The binder covers a patch on an adenylylsulfate kinase-like kinase from Halobacteria. One side of the patch is a helix bearing polar, charged and nonpolar side chains, and the other is made of loops and adjoining helical turns. The binder is a helical miniprotein of 71 residues. Every structure and effect described here is computed, not measured.

Target sequence: MILVICGPPGAGKTTIATALADRLAARGEAVSLHHSDAFSSRTYEQLSNRARADPTDELTIVDGTFYKRHWQTQFRTLEDVRFVHVTASLETCLERNRTRAAPINEQGVHVVYREFAEPDAALEIDTDDCAVETAVDRIEDALEAWGWLADDA

Starting binder: QKFTSESFRLVLAYLDKHFVNKNPTDEQYKELARLIIENTPDPPWLVKLFGQDIDEETLQRLKKVVKELQQ

A model of the two together, with the target as the first chain:
């Protein structure tokens, strides 16, 4: 089971992905988390290979922008893949980028934001409208509704 | 501003046409490097972004050519 958390730089996807993985691990779920920024070349090919290597009956969380259509398509060829699209306004993305430890060039924030291919996501989260904890709650509820969480009854 | 989403699209189109799953010529490396320098205030960042779609050998060669053209 592969959960892709995608969105523009500064929308909060990495924060949400990390918080989700931590919460699920704390409740005893077997979870893997992979970040696109672990790779410097052929990034989404390597990310796909890592996700495919994980146990299919466990949850894999993947964090990356996925702004190009061909990266989204590549992942949709894997089995049991669903996208969560994490967004915020461009101004919020720019502001959050300016205040993080390693800001990217603002041209990159503008370009990725405007060139973002629609991911046809199973869940949309706007972080202008909700806190990280609320976003994680919504994703967890979706995972339960999809039957992707183990039953601890 | 000379750094618009239209100018960035031109650089991406060149990357997609000649570099992604391709074997670029020496002249194509120089042309992409020139396009990068002309269309971003931060050439190292844009080269890093392109790494997402090209192999390590190609990426390292592109970095070298960009650095050479910047003197």
């Amino acid at each position: 089971m592969i959960l892709v958390i995608c969105g523009p730089p500064g929308a909060g996807k990495t924060t949400i992905a990390t918080a989700l993985a931590d919460r699920l691990a704390a409740r005893g779920e077997a979870v893997s988390l992979h970040h696109s920024d672990a790779f410097s070349s052929r990034t989404y090919e390597q990310l796909s290979n890592r996700a495919r290597a994980d146990p299919t009956d466990e949850l894999t969380i993947v964090d990356g922008t996925f702004y190009k259509r061909h990266w989204q398509t590549q992942f949709r060829t894997l089995e049991d893949v669903r996208f969560v699209h994490v967004t915020a306004s461009l101004e919020t993305c720019l502001e959050r980028n300016r205040t993080r430890a390693a800001p990217i060039n603002e041209q990159g924030v503008h370009v990725v934001y405007r060139e973002f291919a629609e991911p046809d996501a199973a869940l949309e989260i706007d972080t202008d409208d909700c806190a990280v904890e609320t976003a994680v709650d919504r994703i967890e509820d979706a995972l339960e509704a999809w039957g992707w969480l183990a039953d601890d009854a | 501003q000379k750094f618009t989403s239209e100018s960035f699209r031109l650089v991406l189109a060149y990357l997609d046409k000649h570099f992604v799953n391709k074997n670029p010529t020496d002249e194509q490396y120089k042309e992409l490097a020139r396009l990068i320098i002309e269309n971003t205030p931060d050439p190292p960042w844009l080269v890093k972004l392109f790494g997402q779609d090209i192999d390590e050998e190609t990426l390292q060669r592109l970095k070298k050519v960009v650095k050479e053209l910047q003197q």

At the start, binder residues Phe3, Phe8, Arg9, Asn39, Thr40 and Trp45 meet the target between Asn105 and Glu115. Binder residues Gly51 to Glu56 lie along target Ser41 to Thr43 and reach Lys68, His70 and Trp71. Each design makes one swap in the template, the best binder so far, and is compared with it.

## Position 49, tyrosine

With tyrosine in place of Leu49, predicted affinity decreases. Both side chains only graze target Tyr67 from the binder's third helix, so the larger, more polar ring appears to bring nothing useful. The contacts do not explain the loss, and leucine stays.

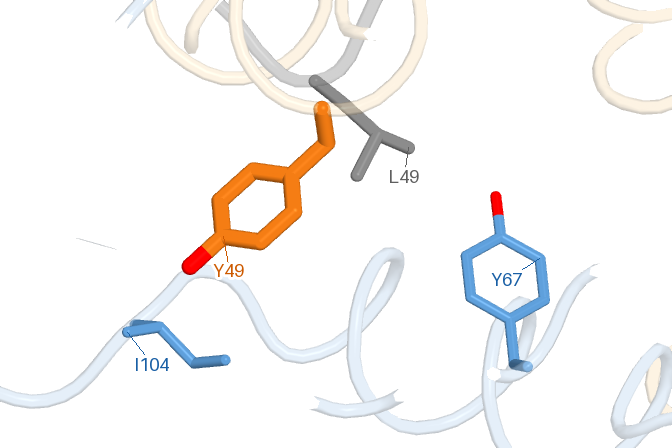
Tyrosine in place of Leu49 near target Tyr67 and Ile104, with the old side chain gray, the new one orange and target residues blue. These views use one predicted model apiece and draw its polar contacts as dashes; the discussion ignores those that don't recur across predictions.

## Position 21, aspartate

Aspartate in place of Asn21 leaves predicted affinity about the same. This loop residue goes from no stable target contact to a salt bridge with target Arg42, but binder Asp55 stops packing against that arginine. One contact may simply offset the other, and the template keeps asparagine.

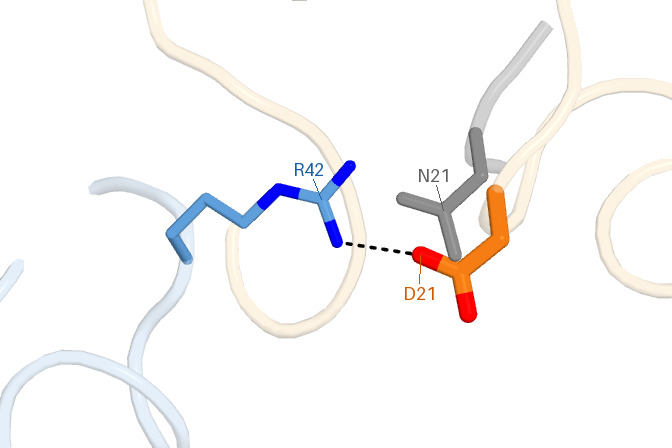
Aspartate in place of Asn21, with target Arg42.

## Position 52, alanine

Alanine in place of Gln52 makes little difference to predicted affinity. Glutamine, in the third helix, packs against target Thr43 and Trp71 and forms a backbone-to-backbone hydrogen bond with Thr43. Alanine gives up only the Thr43 packing, which suggests that the long side chain is dispensable. The swap is not adopted.

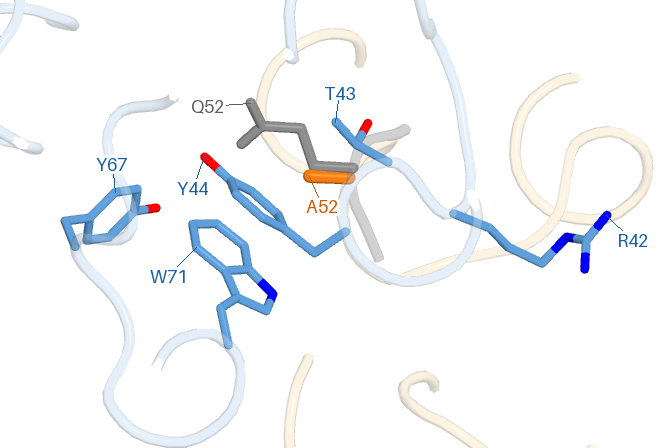
Alanine in place of Gln52, with target Arg42, Thr43, Tyr44, Tyr67 and Trp71.

## Position 40, valine

Valine in place of Thr40 sharply decreases predicted affinity. The two are similar in shape, but valine lacks a hydroxyl, and this loop position loses its hydrogen bond to target Gln107. Binder Asn39 and Trp45 also lose touch with Gln107, although Phe8 now packs against it. Threonine, which stays, probably organizes several contacts around that glutamine.

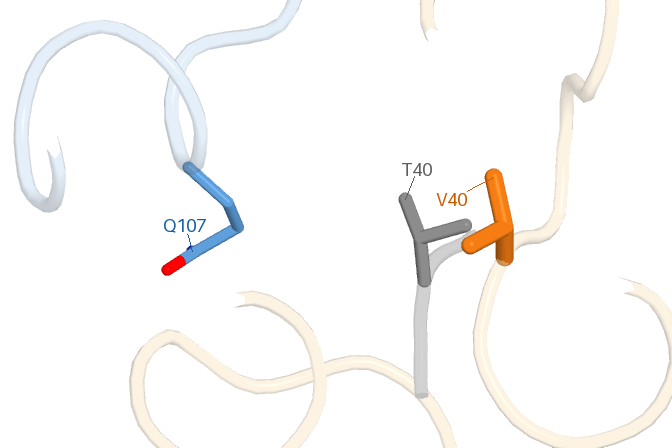
Valine in place of Thr40, with target Gln107.

## Position 39, tyrosine

Predicted affinity decreases with tyrosine in place of Asn39. In the template, this second-helix residue is linked to target Gln107 by a backbone hydrogen bond, whereas tyrosine makes no lasting target contact. The bulky ring may shift the local geometry enough to break the bond. Asparagine is retained.

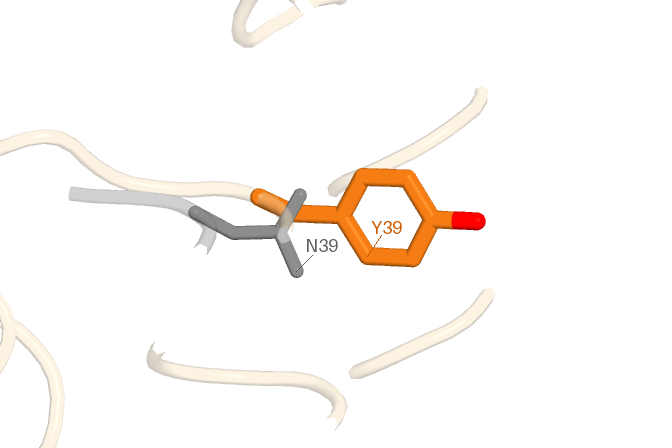
Tyrosine in place of Asn39.

## Position 54, tyrosine

Tyrosine in place of Ile54 brings a large decrease in predicted affinity. The backbone hydrogen bond from this loop position to the backbone of target Arg42 survives, and binder Leu59 even gains packing against target Ser41. Target contacts therefore do not account for the result. The ring may fit poorly within the binder itself, and isoleucine remains.

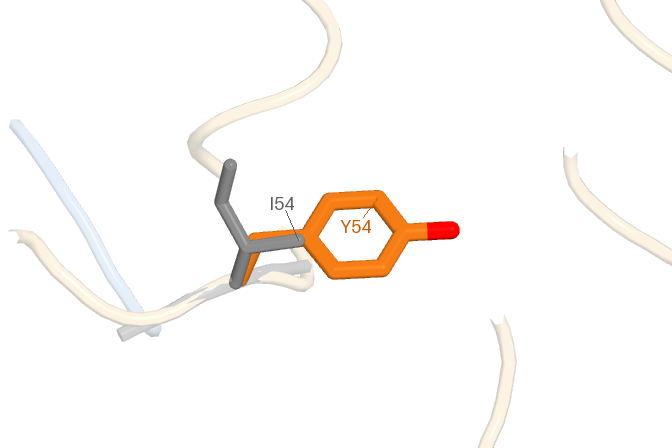
Tyrosine in place of Ile54.

## Position 54, serine

When serine goes in place of Ile54, predicted affinity falls steeply. The binder can no longer be placed reliably on the target, so the fate of the Arg42 bond is unknown. A small polar residue may lack the hydrophobic bulk to support this loop. The template is unchanged.

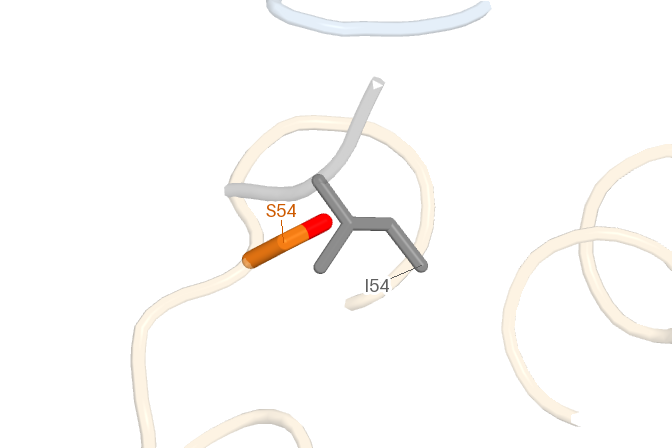
Serine in place of Ile54.

## Position 54, valine

Valine in place of Ile54 decreases predicted affinity. The backbone bond to target Arg42 persists, and the loss is milder than with tyrosine or serine. Valine is branched and nonpolar like isoleucine, but one carbon smaller. Together, these swaps suggest that the loop needs a closely fitting aliphatic side chain, so isoleucine stays.

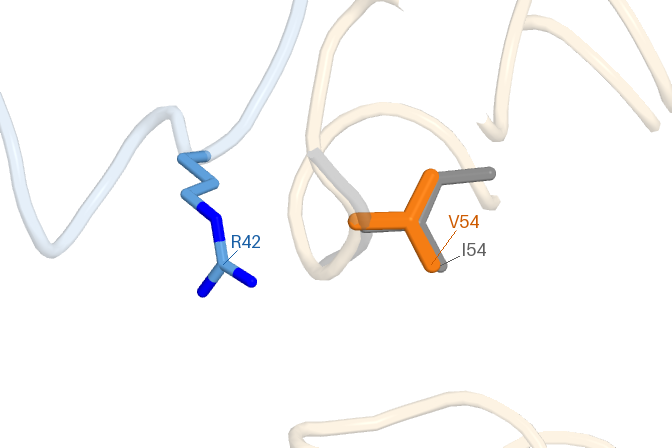
Valine in place of Ile54, with target Arg42.

## Position 52, phenylalanine

Phenylalanine in place of Gln52 causes predicted affinity to drop sharply. Where glutamine lies against target Thr43 and Trp71, this design yields no trustworthy arrangement to inspect. Since alanine is tolerated, the likely problem is a rigid ring crowding a spot where the two backbones must meet. Glutamine is kept.

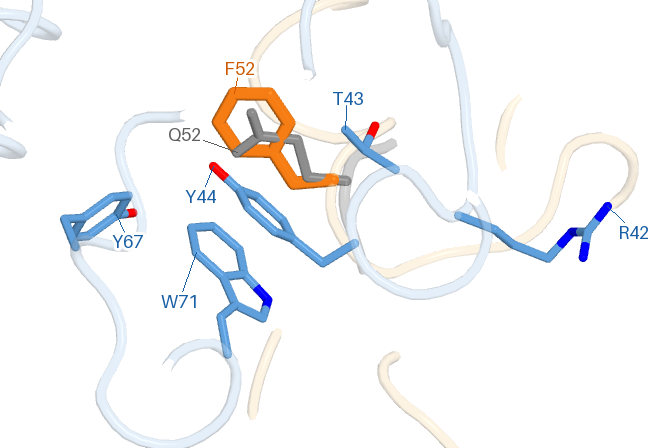
Phenylalanine in place of Gln52, with target Arg42, Thr43, Tyr44, Tyr67 and Trp71.

## Position 2, isoleucine

With isoleucine in place of Lys2, predicted affinity increases. Neither residue holds a consistent target contact from the N-terminal loop, but binder Phe3 gains packing against target Val111, and binder Ser5 gains a hydrogen bond to target Glu115. Exchanging a flexible, charged side chain for a branched, nonpolar one may settle this end against the target helix. This design becomes the template.

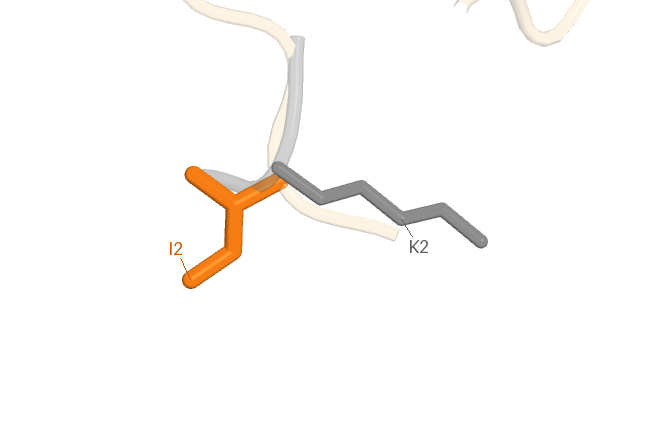
Isoleucine in place of Lys2.

## Position 8, histidine

Predicted affinity decreases greatly with histidine in place of Phe8. Phenylalanine packs against target Val111 from the first helix. Histidine does too, and adds packing and a hydrogen bond with target Glu115. Elsewhere, binder Leu49 reaches Val111 and Gln52 bonds to the target Arg42 backbone.

However, the newly gained Phe3 and Ser5 contacts disappear, and binder Arg9 comes close to the likewise positive target Arg114. A polar ring probably suits the nonpolar valine poorly, whatever bonds it adds. Phenylalanine stays.

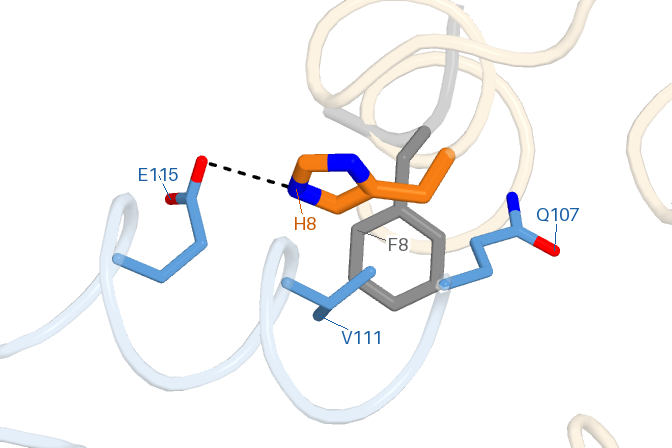
Histidine in place of Phe8, with target Gln107, Val111 and Glu115.

## Position 18, asparagine

Asparagine in place of His18 leaves predicted affinity essentially level. Neither engages the target steadily from this first-helix position. Binder Ser5 gains a hydrogen bond to target Arg114, while binder Arg9 approaches that same positive charge, so attraction and repulsion may cancel. The template retains histidine.

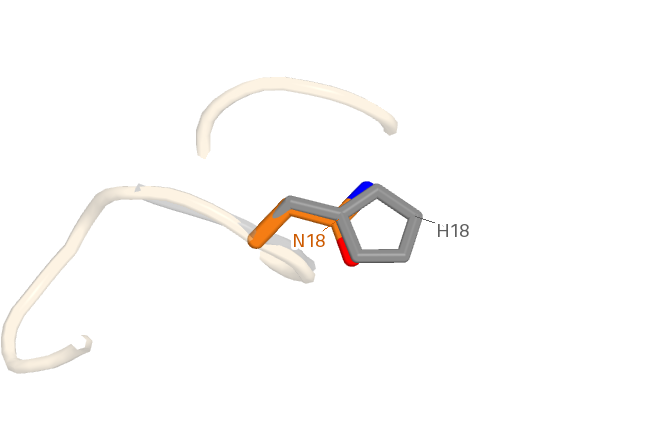
Asparagine in place of His18.

## Position 13, serine

Serine in place of Ala13 has no appreciable effect on predicted affinity. Both are small, and neither makes a persistent target contact from the first helix. The added hydroxyl apparently finds no partner on the target, and the swap is set aside.

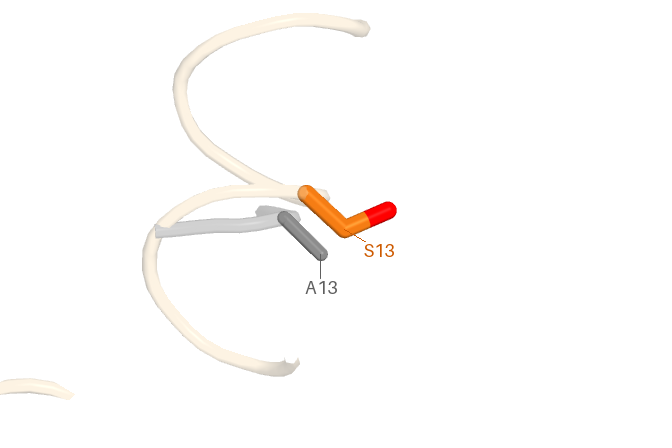
Serine in place of Ala13.

## Position 53, leucine

Leucine in place of Asp53 decreases predicted affinity by a wide margin. Aspartate, in the third helix, forms a salt bridge with target Lys68, hydrogen bonds to His70 and Trp71, and packs against Trp71. With leucine, the binder's placement becomes uncertain. A hydrocarbon side chain offers neither charge nor hydrogen bonds, which probably explains the loss. Aspartate remains.

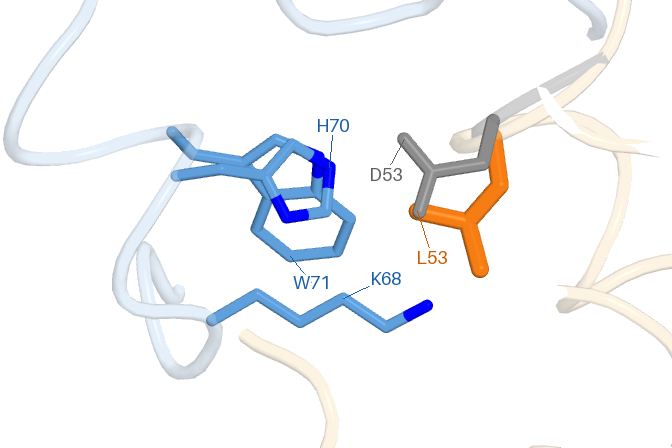
Leucine in place of Asp53, laid onto the template's pose, with target Lys68, His70 and Trp71.

## Position 8, alanine

With alanine in place of Phe8, the decrease in predicted affinity is large. Alanine still touches target Val111, but a methyl group covers much less surface than a phenyl ring. Taken with histidine, this suggests that the position needs both size and nonpolar character. The template keeps phenylalanine.

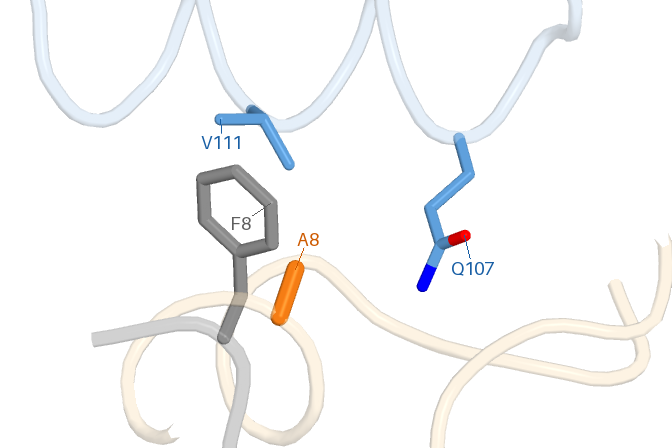
Alanine in place of Phe8, with target Gln107 and Val111.

## Position 11, isoleucine

Isoleucine in place of Val11 greatly increases predicted affinity. Neither side chain makes regular contact with the target from the first helix. Yet binder Phe3 gains a backbone hydrogen bond to target Arg114, Leu49 packs properly against target Tyr67, and Gln52 adds a backbone bond with target Arg42. Phe3 stops packing against target Gln107, and Arg9 against target Glu115.

The extra carbon may improve the binder's internal packing and so adjust how it sits on both sides of the patch. This swap is carried forward.

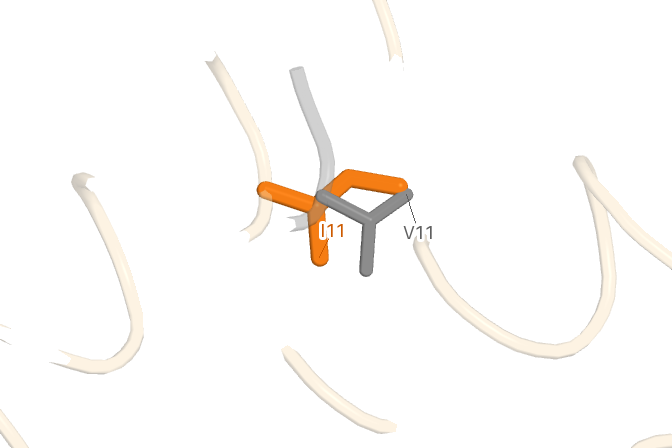
Isoleucine in place of Val11.

## What this target wants

The best design combines Ile2 and Ile11. Its predicted affinity is far higher than the starting binder's, and its interface is modelled with confidence.

Final binder: QIFTSESFRLILAYLDKHFVNKNPTDEQYKELARLIIENTPDPPWLVKLFGQDIDEETLQRLKKVVKELQQ

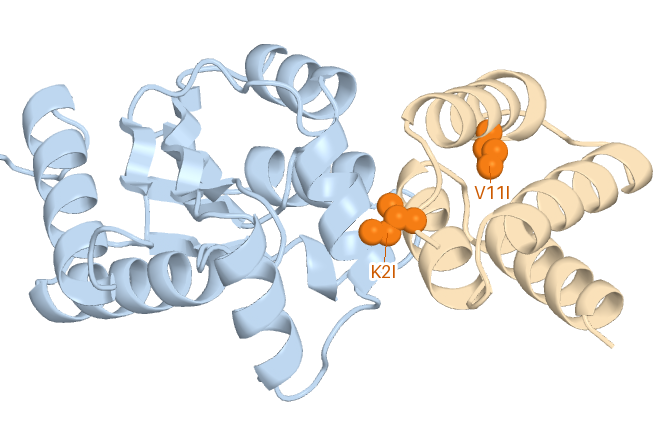
The whole final complex, with the target pale blue, the binder pale orange and the side chains that differ from the start as orange spheres.

Along the target helix, the predictions favor a large nonpolar ring at binder position 8 against Val111, and threonine's hydroxyl at position 40 for Gln107. In the final model, binder Phe3 also covers Val111, Ser5 bonds to Glu115, Ile2 rests against His110, and Trp45 packs against Asn105, Gln107 and Gly108.

Across the patch, they favor backbone pairing of binder residues 51, 52 and 54 with target Arg42 and Thr43. Position 53 calls for aspartate to meet target Lys68 and Trp71, position 52 accepts glutamine or alanine, and position 54 does best with isoleucine. Isoleucine is also preferred at positions 2 and 11, apparently through its effect on other residues' contacts.

The predictions argue against aromatic swaps at 39, 49, 52 and 54, smaller residues at 8 and 54, a polar ring at 8, and nonpolar replacements at 40 and 53. An added salt bridge or hydrogen bond is not enough to raise predicted affinity here when it comes with the loss of existing contacts.